# A nanobody against a Hydrogenophilus host attachment protein

A tyrosine sits on a helix of this Hydrogenophilus host attachment protein, with a glutamate about a turn away on either side and a strand running nearby. That helix and strand form the site addressed by a 125-residue nanobody. All structures and outcomes here are predictions from models, and none has been checked by experiment.

The target sequence: MKKTWVVVANASTAKIYQALNAKGELALITTLSHPESRLRNQDLVTDKQKEHHNGGAATPHDGERISPKAVEAQRFAHEIAAYLKEGRVQQQFERLIVAAAPQFKGVLIAALDAATAKLVEKSIDKDYTQEDERTLGERLAESIRYAA

The starting nanobody: QVQLVESGGGLVQAGGSLRLSCAASGRASSIKIAGWFRQAPGKEREFVAAIRWNSGSTYYADSVKGRFTISRDNAKNTVYLQMNSLKPEDTAVYYCAAVLFNIDGVSNSLAYHYWGQGTQVTVSS

Folding the sequences together gives this model.
Amino acid sequence: MKKTWVVVANASTAKIYQALNAKGELALITTLSHPESRLRNQDLVTDKQKEHHNGGAATPHDGERISPKAVEAQRFAHEIAAYLKEGRVQQQFERLIVAAAPQFKGVLIAALDAATAKLVEKSIDKDYTQEDERTLGERLAESIRYAA
Amino acid sequence: QVQLVESGGGLVQAGGSLRLSCAASGRASSIKIAGWFRQAPGKEREFVAAIRWNSGSTYYADSVKGRFTISRDNAKNTVYLQMNSLKPEDTAVYYCAAVLFNIDGVSNSLAYHYWGQGTQVTVSS
């Protein structure tokens, strides 16, 4: 079986697993966290915004195309992507299965570099971050086995 | 991208001390966590100690707590493991490991991207 990693994620939490066998048994590699994604837009203040201490009563402009919350999701997706790239370069996996909350999955896939993206053999629009390893393995067993 | 070189291993009598060093090069300034793992013949690799680079927070396996001390020298990009009160059970190949991300679960060897070649520590009775 190809060395397989499983990533489950939402905008604030990612859990990365190694598939131990074709039966779907998983071992947790690590958890990455981005609690800033749980903050409301009004609670997200950038260093540039803080540097301009003008008027003190400044409100966010309604005309921005990308909200501060969407920016934090993109930042987290890039952190996950960078972690996966390092693992790929170090030959720690040859195959990737991604399950992520629907609004986050596209952001995460878009953040992967081309070589890592080519290793994604399946992506699932589900937030499995709260599932334990046994339940997650049962849900993904066919995906792990079939692509092997 | 990051190279890790261990030194300081050797043969020592039980009750003795050794100090291991792990010199990091390449993108060493990007290290967020460094740690020590060990593997005895016929056993799985096990966690020994880790340090978070910026905060200095340290973590130890129960089997070495109170006897081993991990530290770092930021200027030299070097991680140390001071091993005191050594026991025959500490005999193993000791590996330095590093990762460029703040991960949870610093004791999990699978989470570390970079590894040294290892240095042998042998503790005779």

Residues are numbered sequentially along each chain, not by an antibody scheme. At the start, the binder's CDR3 loop spans target residues Leu28 to Thr31 on the strand, Ala82 to Gln90 on the helix, and Gln92 in a loop. From CDR1, binder Arg27 forms a salt bridge with target Glu86. Every mutation below is in the binder, and each variant is made from the running best and compared with it.

## The helix face

What happens when F101N and G105N are made together in CDR3? The pair is predicted to stabilize the complex and becomes the running best. Phe101 lay against target Ala82, Tyr83 and Glu86, whereas the smaller, polar Asn101 keeps Tyr83 and hydrogen-bonds to the backbone of Glu79. Position 105 has no steady contact either way. Binder Val99, Leu100 and Asp104 gain packing, though Asp104 loses a backbone bond to target Thr30. Neither mutation can be credited alone.

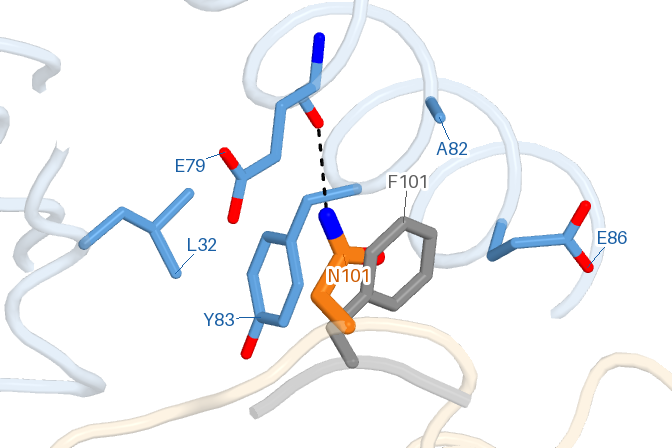
F101N beside target Glu79, Ala82, Tyr83 and Glu86, with the old side chain gray, the new one orange and target residues blue. Throughout, dashed lines are the polar contacts of just the one model drawn; only those that persist from model to model count as bonds in the text.

How does N101Y fare? This variant is expected to be a weaker binder. The ring covers target Ala82, Tyr83 and Glu86, but the bond to Glu79 goes. Binder Val99 and Leu100 also lose their helix contacts, and Asp104 its backbone pairing with target Thr31, so the loop may accommodate tyrosine poorly. Asn101 stays.

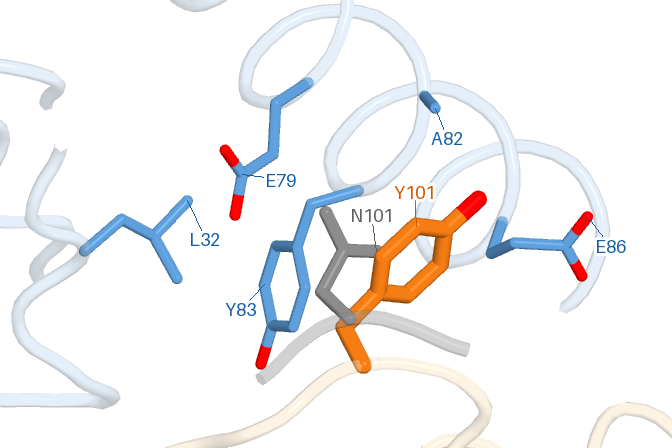
N101Y beside target Glu79, Ala82, Tyr83 and Glu86.

## Across strand and helix

What about D104S with Y114R, both in CDR3? Together they are predicted to destabilize the complex greatly. Ser104 keeps the contacts with target Thr31 and adds a hydrogen bond to its backbone. Tyr114 had hydrogen-bonded to target Glu86 and rested on Gln90; Arg114 makes only a salt bridge to Glu86, while binder Arg27 loses its own. The new charge may merely displace an existing partner, though either mutation could be responsible.

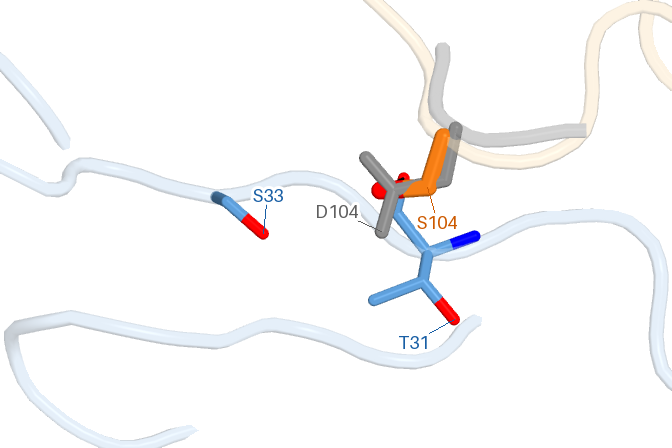
D104S beside target Thr31 and Ser33.

Does it matter if I33V in CDR1 accompanies L100F in CDR3? The result is expected to be a stronger binder, and both mutations are carried forward. Binder position 33 has no steady target contact before or after. Phe100 lies against target Glu86 as leucine did, while binder Asp104 loses its backbone pairing with Thr31. A broader ring might cover the glutamate's carbon chain better, but the contacts do not clearly explain the gain.

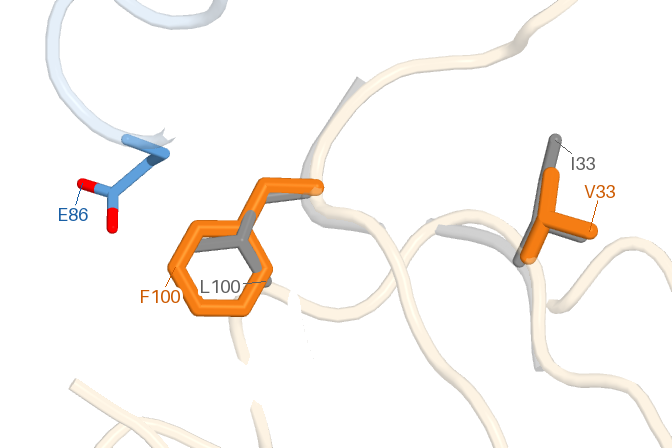
L100F and I33V, with target Glu86.

Where do V99L and I103L lead? These CDR3 mutations are predicted to destabilize the complex. Val99 sat against target Tyr83, which Leu99 only grazes. Leu103 keeps isoleucine's contact with target Thr30 and adds Leu32 and Tyr83. Meanwhile binder Asp104 gives up its side-chain hydrogen bonds to Thr30 and Thr31 for one to target Ser33, suggesting that even similar hydrophobic residues can shift the loop along the strand.

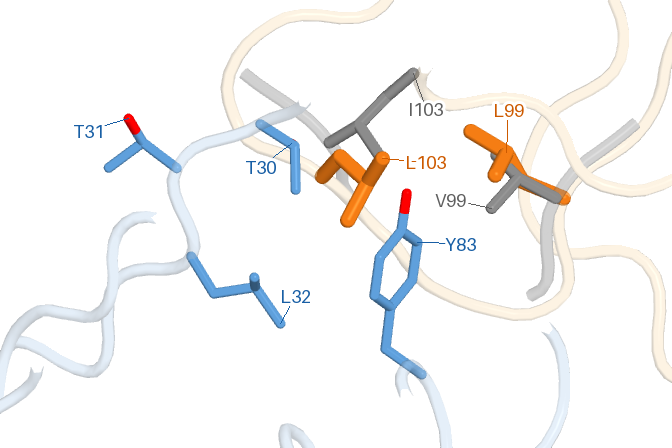
I103L and V99L, with target Thr30, Thr31, Leu32 and Tyr83.

What follows from N101A with L110T, also in CDR3? A much weaker binder is expected. Ala101 touches target Leu32, Glu79 and Tyr83 but has no side-chain group to hydrogen-bond with. Leu110 brushed target Gln18, Ala27, Leu28, Ile29 and Tyr83, and the shorter Thr110 brushes only Ile29 and Tyr83. New backbone bonds form, yet binder Asp104 again turns its side chain to target Ser33, so the cost may be spread across the loop.

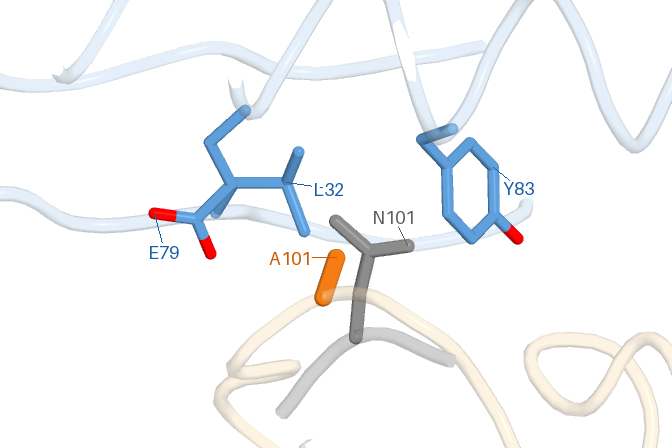
N101A beside target Leu32, Glu79 and Tyr83.

And N101F, which restores the starting residue? It is predicted to stabilize the complex, giving a new running best. The hydrogen bond to the target backbone is exchanged for packing across Glu79, Ala82, Tyr83 and Glu86, while binder Val99 loses Tyr83 and His113 loses Gly87. The earlier gain may therefore have come from G105N, although positions 33 and 100 have since changed. That could also matter to why tyrosine fared differently, which its similar contacts leave unexplained.

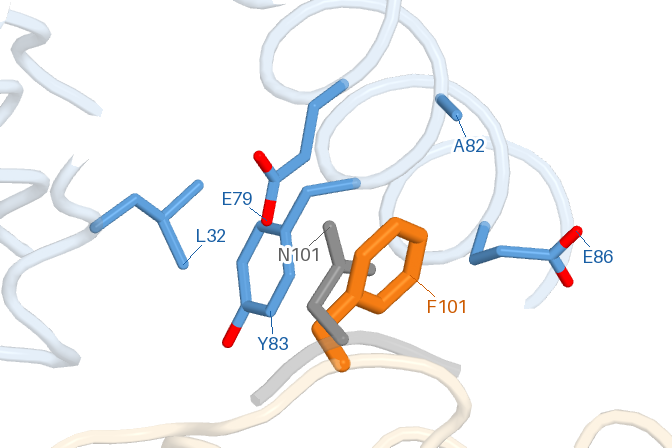
N101F beside target Glu79, Ala82, Tyr83 and Glu86.

## CDR3 near Ile29 and Gln92

What do I103T and N108I do together? They are predicted to destabilize the complex severely, and no reliable binding pose emerges. Ile103 had rested on target Thr30, and Asn108 had hydrogen-bonded to the backbone of Leu28 and Ile29. Threonine offers less nonpolar surface, and isoleucine's side chain cannot make such bonds, so either loss is a plausible cause.

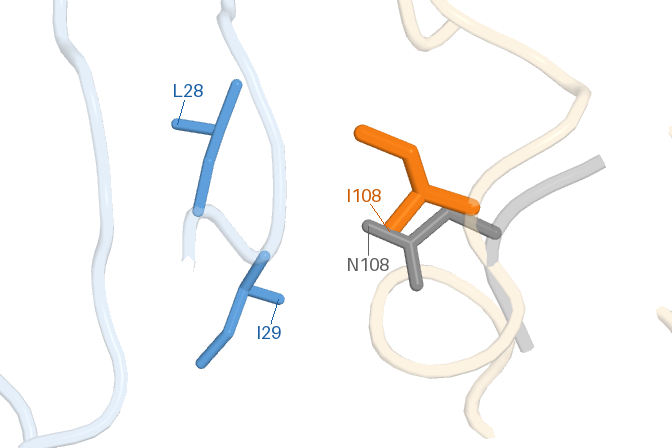
N108I beside target Leu28 and Ile29.

What is the effect of Y112A alone? This variant is expected to be a far weaker binder, and its placement on the target is uncertain. Tyr112 hydrogen-bonded to target Gln92 through its backbone, which alanine also has, so that contact does not explain the loss. The ring may instead support the shape of CDR3.

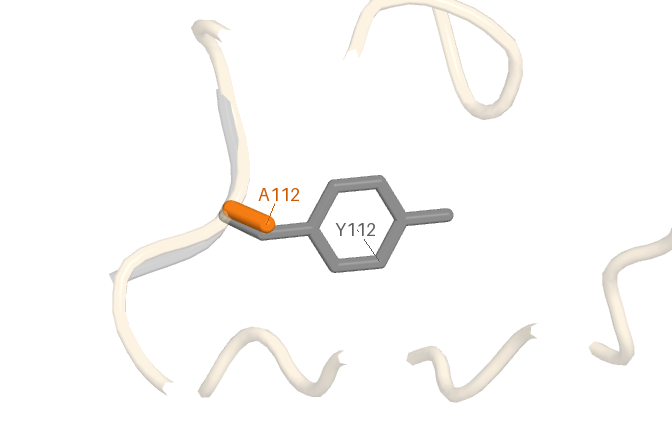
Y112A, with no target residue close enough to be drawn.

How do N108Y and Y112E compare with the running best? Heavy destabilization is predicted, again without a dependable pose. Tyrosine puts a bulky ring where a compact amide met the backbone of target Leu28 and Ile29. Glutamate replaces the aromatic residue beside target Gln92 with a charge. Their separate costs are unknown.

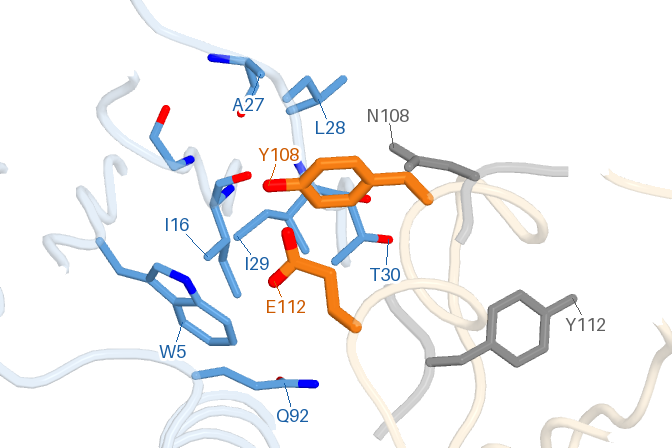
N108Y and Y112E, laid onto the earlier design's pose, with target residues including Leu28, Ile29 and Gln92.

What does Y112T bring? It too is expected to be a much weaker binder. The model cannot place it with confidence, so the fate of the backbone bond to target Gln92 is unknown. Threonine has a hydroxyl, as tyrosine does, which suggests that the ring's size or shape is what counts.

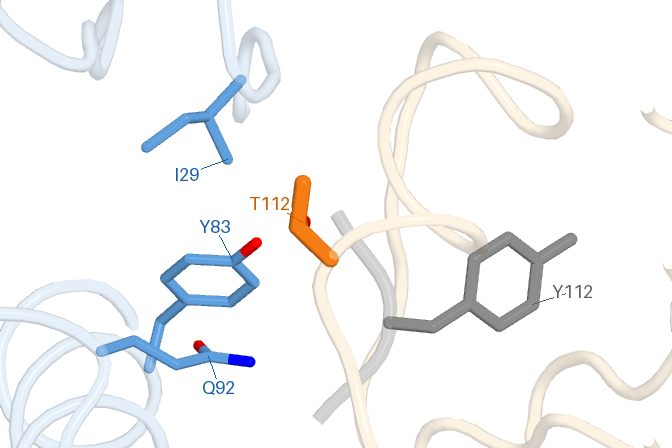
Y112T, laid onto the earlier design's pose, with target Ile29, Tyr83 and Gln92.

## Along the strand

What happens with D104G? The mutation is predicted to destabilize the complex sharply. Glycine still bonds to target Thr30 and Thr31 through its backbone. Gone are aspartate's packing on Thr31 and its side-chain hydrogen bonds to both threonines and to the Thr31 backbone. A short carboxylate appears well suited to these hydroxyls, and glycine may also loosen the loop.

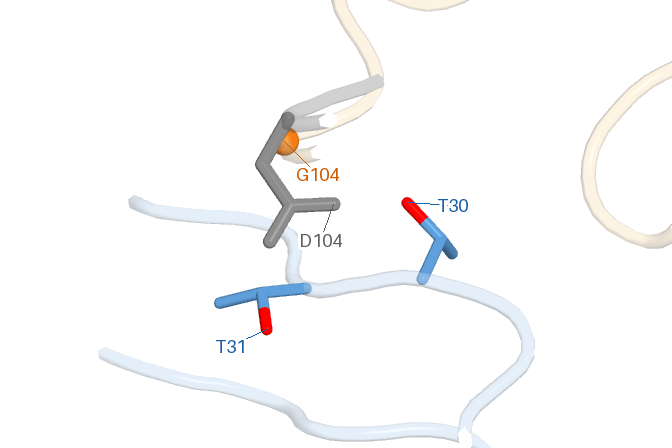
D104G beside target Thr30 and Thr31.

What if D104Y is paired with Y112K? A far weaker binder is expected, with no trustworthy pose. Tyrosine is much larger than the aspartate that bonded to target Thr30 and Thr31, and lysine removes the ring near target Gln92. Each position has already proved sensitive alone, so both may contribute.

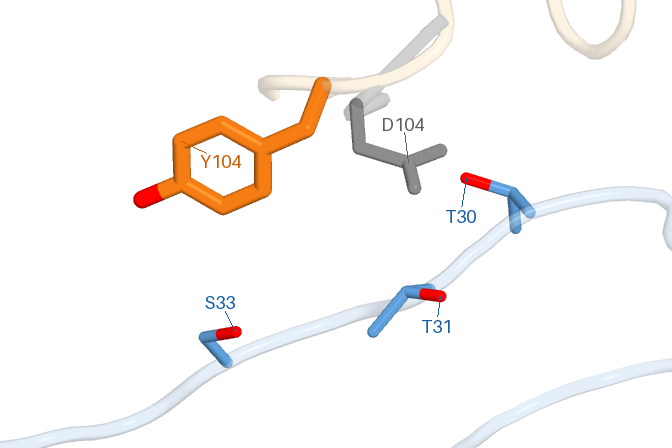
D104Y, laid onto the earlier design's pose, with target Thr30, Thr31 and Ser33.

How do the CDR3 mutations S107A and N108S turn out? They are predicted to destabilize the complex considerably. Position 107 has no steady contact in either form. Ser108 only skims target Leu28 and Ile29, probably being too short to reproduce asparagine's bonds to their backbone. Binder Asn105 picks up contacts with Ile29 and Thr30, while Asp104 loses its backbone bond to Thr30. Position 108 is the likelier cause, but it is not isolated.

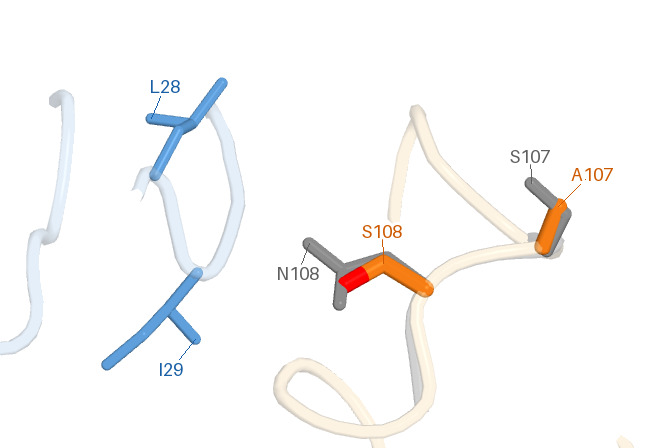
N108S and S107A, with target Leu28 and Ile29.

What does L110K change? The variant is expected to be a weaker binder. In the running best, Leu110 nestles against target Ile29, whereas lysine lies against Gln18 instead. Giving up a hydrophobic pairing without gaining a salt bridge probably accounts for the loss.

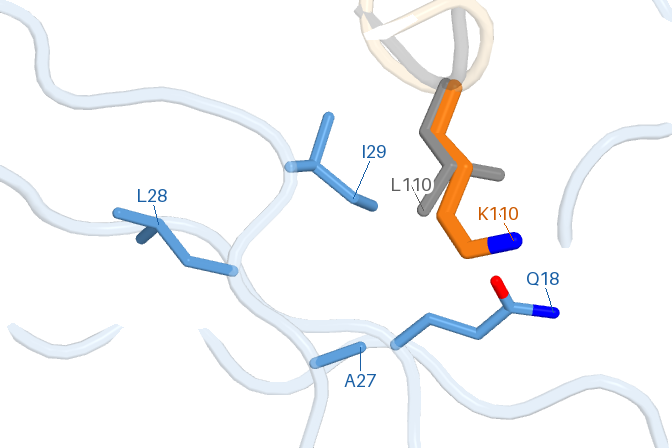
L110K beside target Gln18, Ala27, Leu28 and Ile29.

And D104K? It is predicted to destabilize the complex drastically, leaving the pose unresolved. Aspartate accepted hydrogen bonds from target Thr30 and Thr31. Lysine is longer, oppositely charged and a donor, so it is unlikely to rebuild that arrangement.

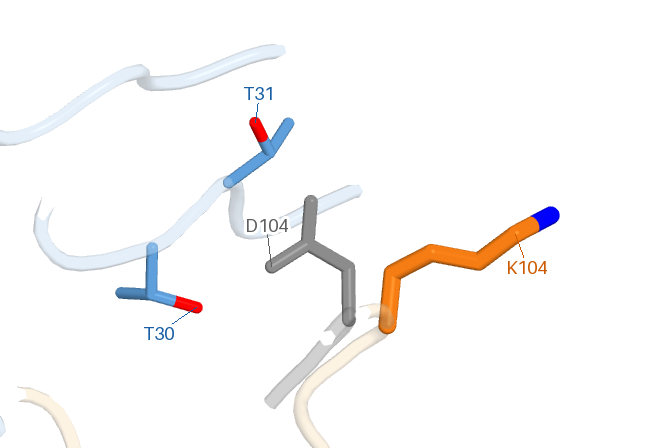
D104K, laid onto the earlier design's pose, with target Thr30 and Thr31.

## Helix and strand contacts together

What comes of combining F101Y with N108T? The combination is expected to be a much weaker binder. Tyr101 keeps target Glu79 and Tyr83, hydrogen-bonds to Glu79 and reaches Leu32, but leaves Ala82 and Glu86. Thr108 makes only glancing contact with target Leu28 and Ile29, without asparagine's hydrogen bonds. Both changes echo earlier unfavorable variants, and either may be responsible.

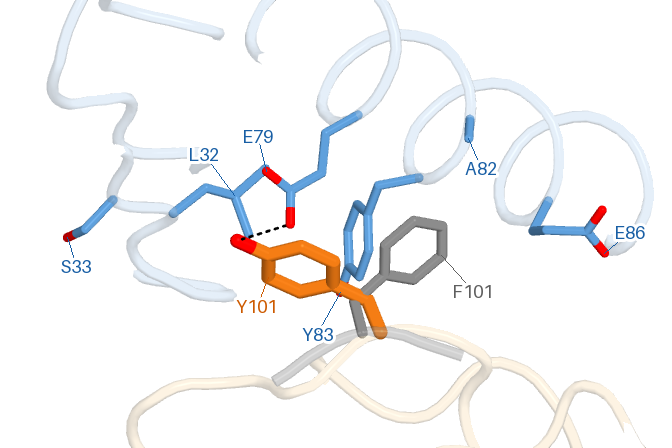
F101Y beside target Leu32, Glu79, Ala82, Tyr83 and Glu86.

How do F101L and D104L fare? A large destabilization is predicted. Leu101 touches target Leu32, Glu79 and Tyr83 but no longer Ala82 or Glu86. Leu104 still leans on target Thr31 yet makes none of aspartate's hydrogen bonds, and binder Ile103 loses Thr30. Similar bulk seems no substitute for polar chemistry at 104, though the lost ring may also contribute.

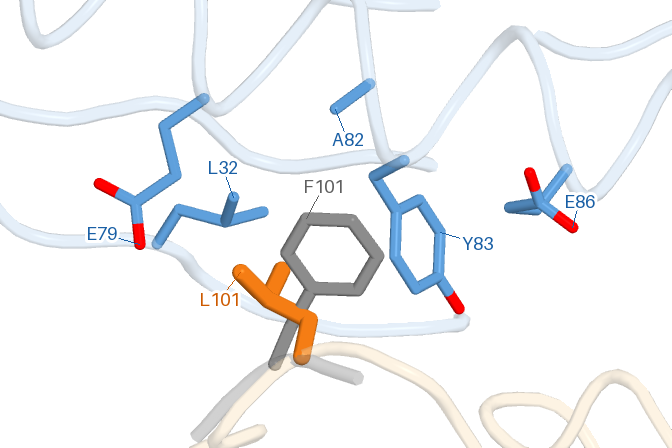
F101L beside target Leu32, Glu79, Ala82, Tyr83 and Glu86.

## What the target asks of a binder

The best design overall is the N101F variant, which differs from the start by I33V, L100F and G105N. It is expected to be a much stronger binder than the starting nanobody, and its interface is modelled with confidence.

Its sequence: QVQLVESGGGLVQAGGSLRLSCAASGRASSIKVAGWFRQAPGKEREFVAAIRWNSGSTYYADSVKGRFTISRDNAKNTVYLQMNSLKPEDTAVYYCAAVFFNIDNVSNSLAYHYWGQGTQVTVSS

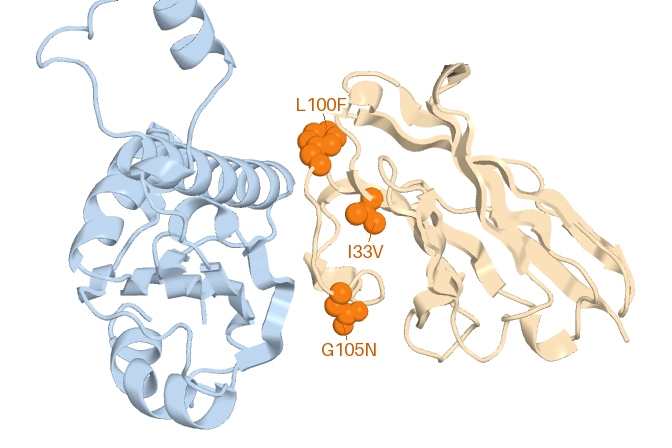
The whole final complex, with the target pale blue, the binder pale orange and side chains that differ from the start as orange spheres.

On the strand, the predictions favor short polar side chains: binder Asp104 for target Thr30 and Thr31, and Asn108 for the backbone of Leu28 and Ile29, though 108 was never changed alone. Beside them, hydrophobic Ile103 and Leu110 cover target Thr30 and Ile29.

On the helix, the predictions favor binder Phe101 across target Glu79, Ala82, Tyr83 and Glu86. Binder Arg27, Phe100, His113 and Tyr114 surround Glu86, while Ala111 and His113 bond to Tyr83. Tyr112 appears to need its ring even though it meets target Gln92 through its backbone. Val33 and Asn105 belong to the favored design, but their own contributions are unresolved.

The predictions argue against replacing Asp104, Asn108 or Tyr112, and against tyrosine at 101 or lysine at 110. They also caution against any new contact that costs the loop its existing hydrogen bonds to the strand.